User: The target is thioredoxin TrxB1_1 from Actinomycetes, and the binder is a nanobody. Each chain is numbered sequentially as shown.
Target: MPTVSLNHDTFESTVTDNSLVLVDFWASYCRPCHAFAPTYERSAQTHPDVVHAKVDTQTEPALAAAAGVRSIPTVMAFRDGVLVITSPVPCPRPSSKT
Starting binder, the first reference: QVKLEESGGGLVQAGRSLRLSCAASEHTFSDYTMGWFRQAPGKERESVAVIRSGDGITSYADSVKGRFTISRDNAKKTLYLQMNSLKPEDTAVYYCAAYNIERGRRSSWGQGTQVTVSS
Every structure and binding outcome discussed here is computed, not measured. The first variant carries N100D. Binder N100, in CDR3, has no steady contact with the target. Tell me what N100D does to affinity for the target.

Reply: Leaves it about unchanged, by prediction, so the reference stays. D100 has no confidently modelled position, so no new contact can be described. With no steady contact at N100, there is probably little there to lose.

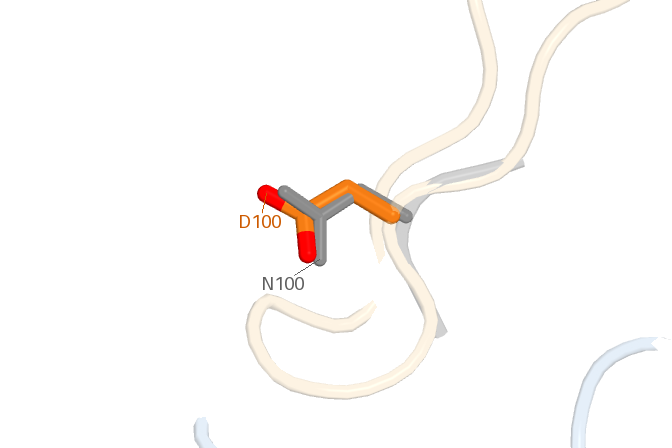
Close-up of N100D, with the old side chain in gray and the new one in orange; no target residue is close enough to be drawn. Throughout, dashed lines are the polar contacts of just the one model drawn; the description keeps to bonds found in a majority of the models.

User: Next, Y99F and E102I together, both in CDR3. Binder Y99 packs against the target's helix at A62, L63 and A66. E102 pairs backbone to backbone with the target's strand residue L83. Should I prioritize this pair when choosing which binders to make?

Reply: Yes, prioritize it; predicted binding rises by a large margin, and this variant becomes the reference. F99 still packs on the target's A62 and A66. I102 keeps the backbone pairing with L83 and adds side-chain packing on L83 and A67. Elsewhere, binder R52 gains a side-chain hydrogen bond to the backbone of the target's V69, while R106 gives up its hydrogen bonds to H8 and E12. A likely reason is that greasy side chains suit this alanine-rich surface better than a charged one, but the two substitutions can't be credited separately.

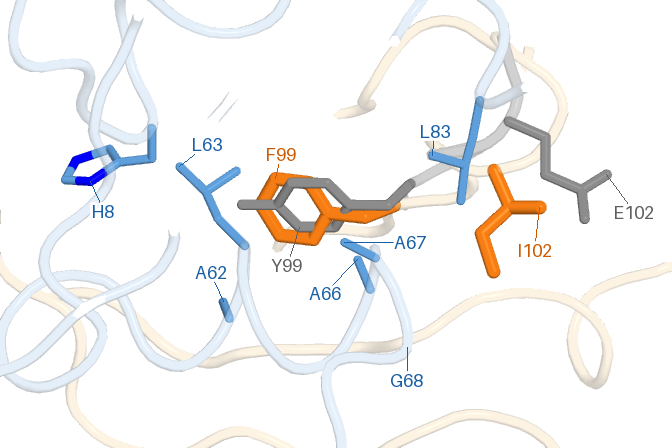
Close-up of Y99F and E102I, with target residues including A62, A66, A67 and L83.

User: Now R52W, in CDR2. In the new reference, R52 packs on the target's A65, hydrogen-bonds through its side chain to the backbone of V69, and sits near R70, a like charge. Assuming the R52W variant were built, would it beat the reference at binding the target?

Reply: Probably not; it is predicted to fall far short, and the reference stays. The model finds no reliable placement for W52. Although the change removes the like charge near R70, a bulky aromatic ring may not replace arginine's long, flexible, polar reach.

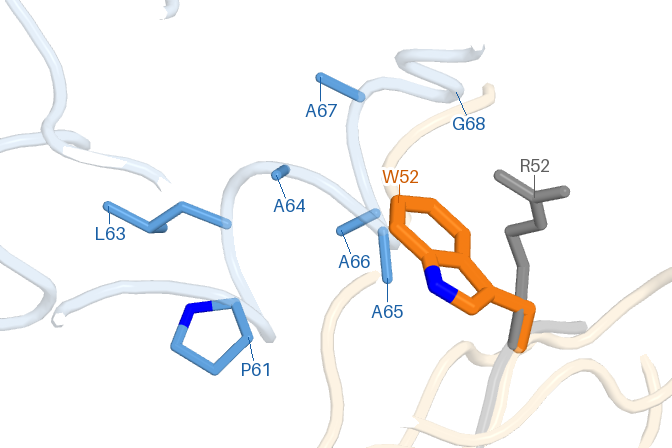
Close-up of R52W laid onto the earlier design's pose, with target residues including A65, A66 and G68.

User: Take I102W with G104N, both in CDR3. I102 packs on the target's A67 and L83 and keeps its backbone pairing with L83; G104 only grazes the target's G81. How would binding to the target shift if the binder took on both?

Reply: It would likely weaken a great deal, so the reference is kept. Neither new residue has a dependable modelled contact. Tryptophan is much larger than isoleucine and may not fit beside A67 and L83, but G104N could be to blame instead.

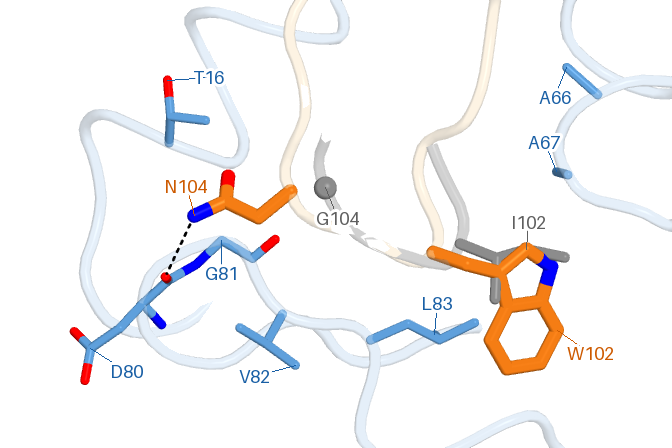
Close-up of I102W and G104N, with target residues including A67, G81 and L83.

User: Suppose someone swapped in I102L and R106P. I102 has the contacts just described, and R106, later in CDR3, packs on the target's helix residue E12. Would that be an upgrade for binding?

Reply: No, a predicted downgrade, and a large one; the reference holds. No trustworthy pose emerges for either residue. Proline removes arginine's positive charge near the acidic E12, which may hurt, but the leucine was changed at the same time and the blame can't be divided.

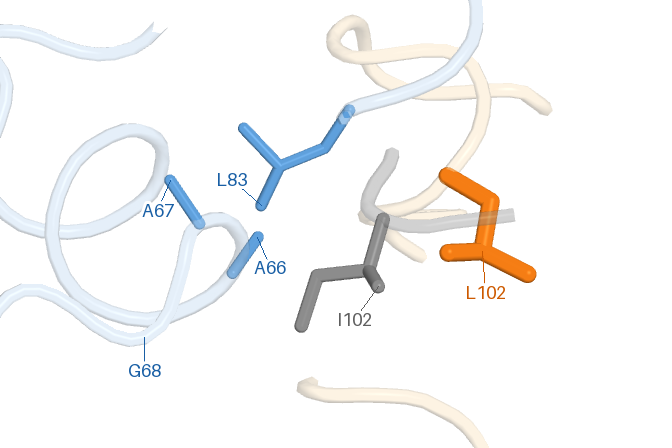
Close-up of I102L laid onto the earlier design's pose, with target residues A66, A67, G68 and L83.

User: What about R106K with S107P? R106 packs on the target's E12, and S107 hydrogen-bonds to E12 twice, once through its backbone and once through its side chain. Does this variant enhance binding of the binder to the target?

Reply: No, it is expected to reduce binding sharply, so the reference is unchanged. The contacts of K106 and P107 can't be read with confidence. Lysine at least keeps the positive charge, whereas proline has no hydroxyl to renew serine's side-chain bond. That makes S107P a plausible culprit, though not a proven one.

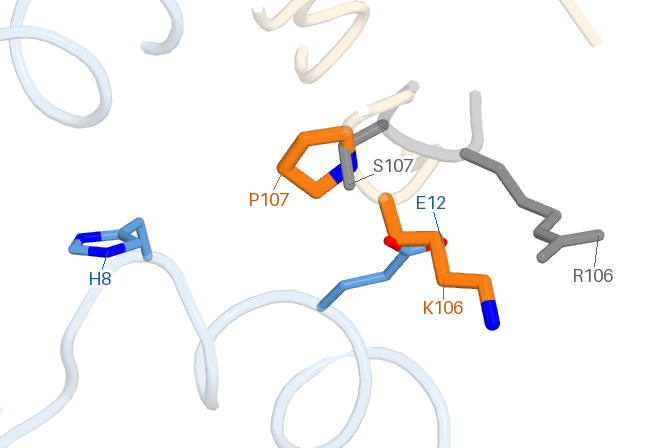
Close-up of R106K and S107P laid onto the earlier design's pose, with target residues H8 and E12.

User: Now F99Y with I102L. F99 packs on the target's A62 and A66; I102 packs on A67 and L83 and pairs with L83's backbone. Tell me what the two do to affinity for the target.

Reply: Together they lower it, by a wide predicted margin, and the reference stays. Neither side chain is placed with confidence. F99Y restores the starting residue, returning a polar hydroxyl to a greasy patch, while leucine matches isoleucine in size but branches differently. Either change might matter, and the pair doesn't say which.

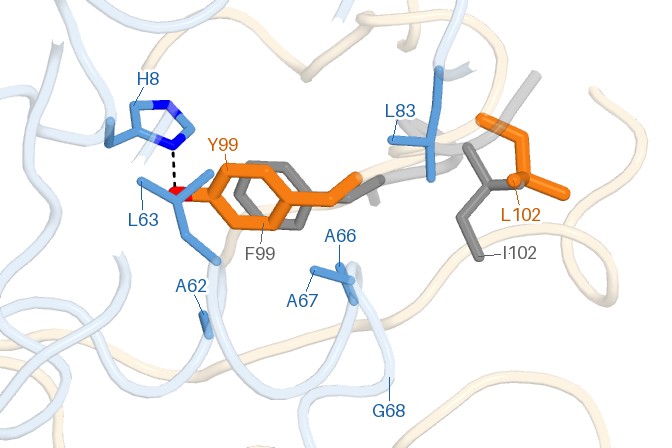
Close-up of F99Y and I102L, with target residues including A62, A66, A67 and L83.

User: Should I prioritize I101Y with S107N when choosing which binders to make? Binder I101, in CDR3, packs on the target's F11 and A66, and S107 makes its two hydrogen bonds to E12.

Reply: No, deprioritize it; predicted binding falls steeply, and the reference remains. No firm contacts can be given for Y101 or N107. Tyrosine is larger and more polar than isoleucine, and asparagine larger than serine, so either could disturb a close fit.

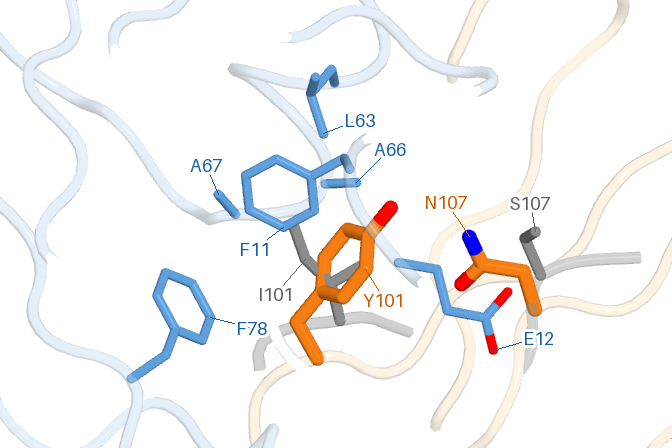
Close-up of I101Y and S107N, with target residues including F11, E12 and A66.

User: G104E comes alone. G104 only grazes the target's G81. Would this variant, if built, beat the reference at binding the target?

Reply: Probably not; the prediction puts it far behind, and the reference stands. E104 has no clear modelled position. So slight a contact doesn't explain so large a loss. One possibility is that the CDR3 loop needs glycine's small size and flexibility here.

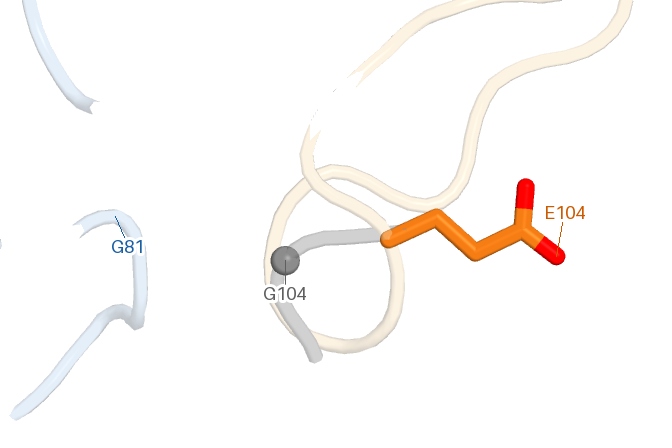
Close-up of G104E laid onto the earlier design's pose, with target residue G81.

User: Back to CDR2 with R52F. R52 still packs on the target's A65, bonds to V69's backbone and sits near R70. How would binding to the target shift with phenylalanine there?

Reply: It would likely weaken greatly, leaving the reference in place. F52 can't be placed reliably. As with R52W, an aromatic ring replaces a flexible, charged chain, and phenylalanine can't make the side-chain hydrogen bond to V69's backbone.

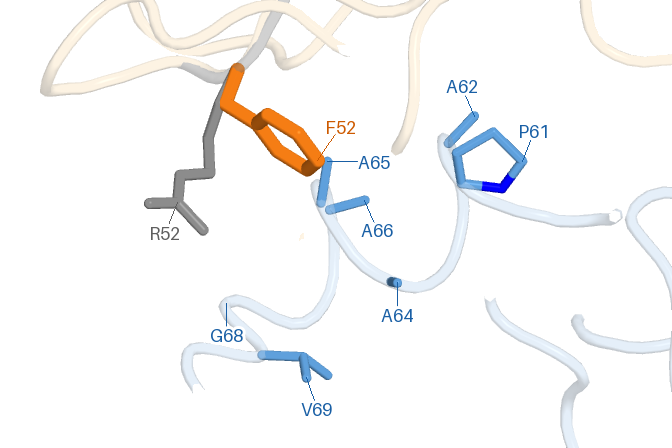
Close-up of R52F laid onto the earlier design's pose, with target residues including A65, G68 and V69.

User: Suppose someone swapped in I101V and S107D. I101 packs on the target's F11 and A66, and S107 holds E12 with two hydrogen bonds. Would that be an upgrade for binding?

Reply: No, a marked downgrade by prediction; the reference is retained. Contacts for V101 and D107 remain unresolved. Aspartate would put a negative charge beside the negative E12, a likely source of repulsion. Valine's smaller side chain may also fill less space, so the cause stays shared.

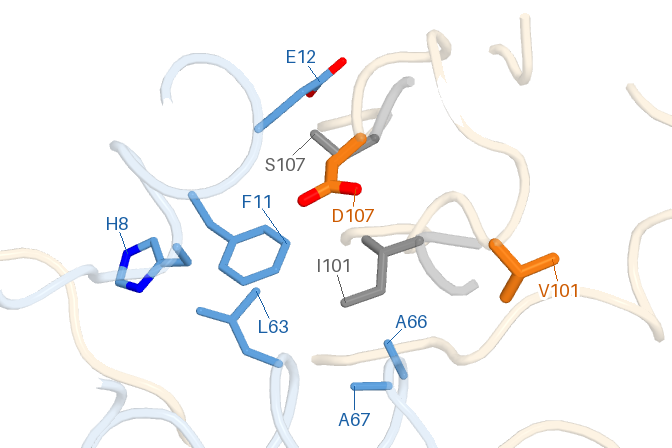
Close-up of I101V and S107D laid onto the earlier design's pose, with target residues including F11, E12 and A66.

User: Does I102L with R106K enhance binding of the binder to the target? I102 packs on A67 and L83 and pairs with L83's backbone; R106 packs on E12.

Reply: No, binding is predicted to drop heavily, and the reference holds. The model commits to no position for L102 or K106. Both swaps look mild, since one stays greasy and the other stays positive. Leucine's different branching may fit poorly, but the lysine can't be cleared.

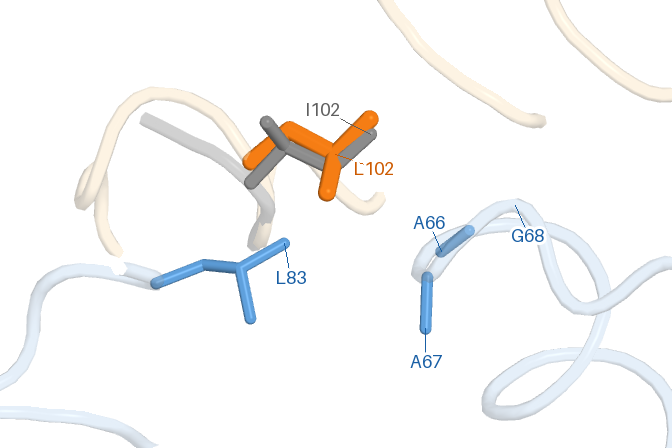
Close-up of I102L, with target residues A66, A67, G68 and L83.

User: S107N now appears by itself. S107 bonds to the target's E12 through both backbone and side chain. Tell me what S107N does to affinity for the target.

Reply: Lowers it severely, in the model's estimate, so the reference stays. N107's contacts are not confidently resolved. Asparagine can still hydrogen-bond, so polarity alone isn't enough; its larger side chain may not fit where serine does. This substitution is damaging without any partner, though the earlier I101Y remains unjudged.

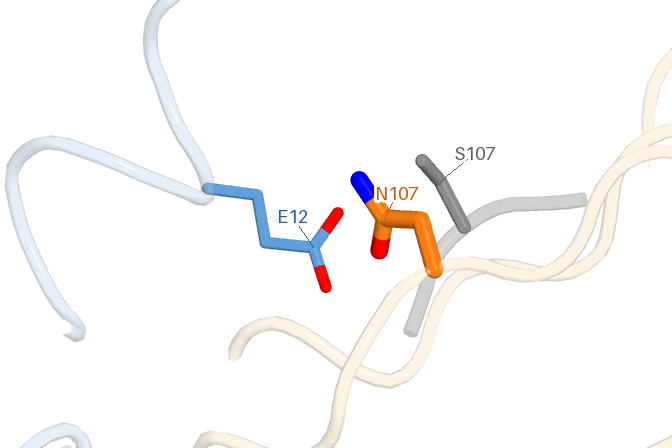
Close-up of S107N, with target residue E12.

User: Next, N100D returns, joined by I102V. N100 still lacks a steady target contact, while I102 packs on A67 and L83 and pairs with L83's backbone. Should I prioritize this variant when choosing which binders to make?

Reply: Yes, prioritize it; predicted binding rises plainly, and this variant becomes the reference. D100 still has no steady contact. V102 keeps its packing on A67 but loses both contacts with L83, while F99 gains packing on L63. Binder R45 also loses a backbone hydrogen bond to H8, and V50 its packing on A65. The contacts don't explain the gain, and the two substitutions can't be separated.

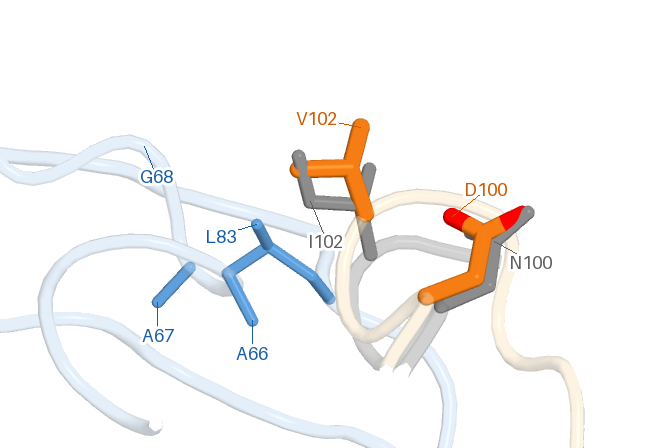
Close-up of I102V and N100D, with target residues A66, A67, G68 and L83.

User: Assuming a variant with R52F and F99V were built, would it beat the new reference? R52 packs on A65, bonds to V69's backbone and sits near R70; F99 packs on A62, L63 and A66.

Reply: Probably not; it is expected to trail by a large margin, so the reference remains. Neither new side chain gets a credible placement. R52F was already harmful alone in the earlier reference. Valine is also much smaller than phenylalanine and may cover less of the helix, but its own effect is hidden here.

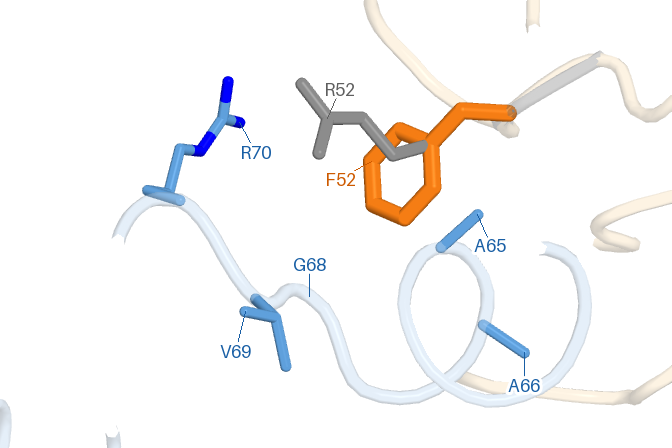
Close-up of R52F laid onto the earlier design's pose, with target residues A65, A66, G68, V69 and R70.

User: How would binding shift if the binder took on T33R in CDR1 and V50W in CDR2? T33 packs on the target's A65 and A66, and V50 on P61 and A62.

Reply: It would likely weaken severely, and the reference stays. No sound pose supports R33 or W50. Both replacements are far larger than the residues they displace, so crowding against the helix is a fair inference, without showing which one does more harm.

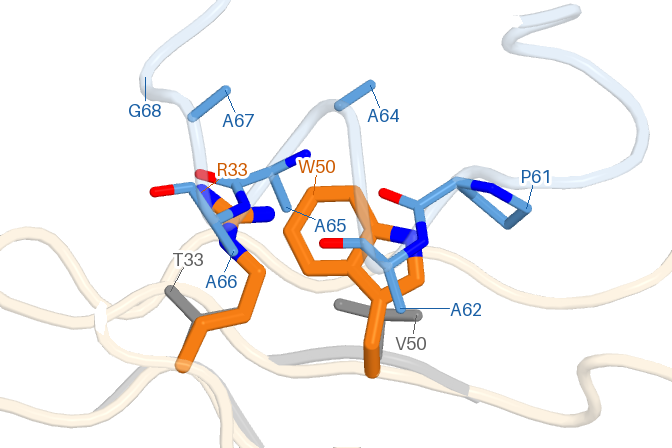
Close-up of T33R and V50W laid onto the earlier design's pose, with target residues including P61, A62, A65 and A66.

User: Suppose someone swapped in R103G, in CDR3. R103 has no steady contact with the target. Would that be an upgrade for binding?

Reply: Yes, a plain upgrade by prediction, and it becomes the reference. G103 makes no steady contact either, and binder R106 loses a salt bridge with the target's E12. The contacts therefore don't account for the gain; a more flexible loop is only a possibility.

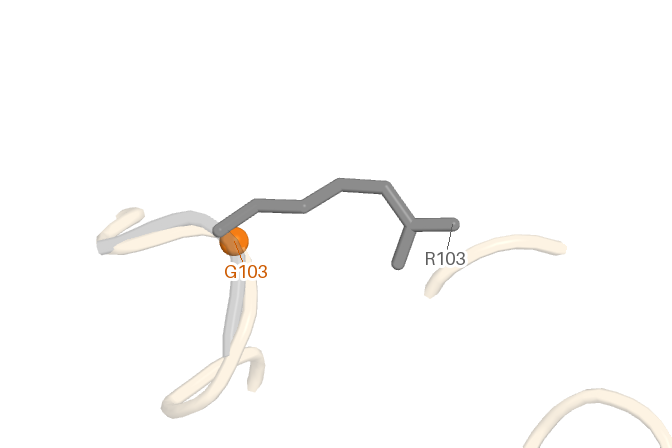
Close-up of R103G; no target residue is close enough to be drawn.

User: Which design is best overall, and what does this target want from a binder?

Reply: The best is the last reference, carrying Y99F, N100D, E102V and R103G relative to the start, and predicted to bind far better than it.
Final binder: QVKLEESGGGLVQAGRSLRLSCAASEHTFSDYTMGWFRQAPGKERESVAVIRSGDGITSYADSVKGRFTISRDNAKKTLYLQMNSLKPEDTAVYYCAAFDIVGGRRSSWGQGTQVTVSS

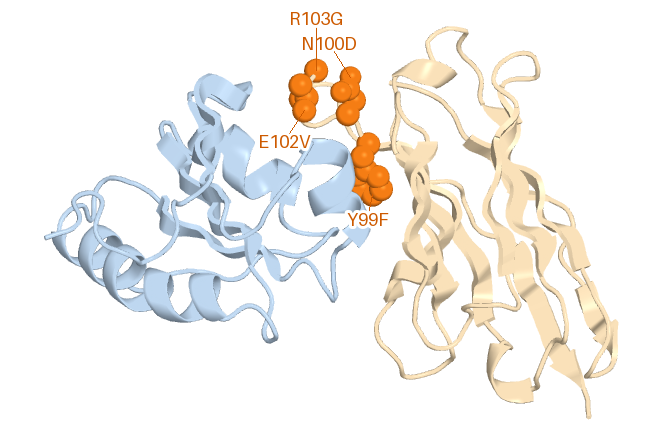
The whole final complex, with the target in pale blue, the binder in pale orange and the side chains that differ from the start as orange spheres.

The predictions favor a compact, greasy surface against the target's helix from P61 to A67. Binder F99 covers A62, L63 and A66, while the smaller T33 and V50 sit close by; avoid large replacements at 33 and 50, though these were only tried together. I101 reaches F11, F78 and the helix, and isoleucine is the safe choice, but its alternatives were always paired with changes at S107.

At 102, isoleucine and valine appear in the improved designs. Leucine and tryptophan appear only in poor ones, always with a partner, so the warning against them is strong but not isolated.

The polar positions look exacting. Keep S107, which bonds to E12: asparagine fails there alone, and proline and aspartate fail in company. Keep R52 rather than an aromatic residue, even though its bond to V69 is absent from the final model. Keep G104, since glutamate there is costly for reasons the contacts don't show. R106 is best left alone, although its replacements were never tested singly. R45, which forms a salt bridge with the target's D9, and W109, which packs on H8, were never varied, so their importance is inferred from contacts alone.

Finally, residues that don't touch the target can still matter, as R103G suggests.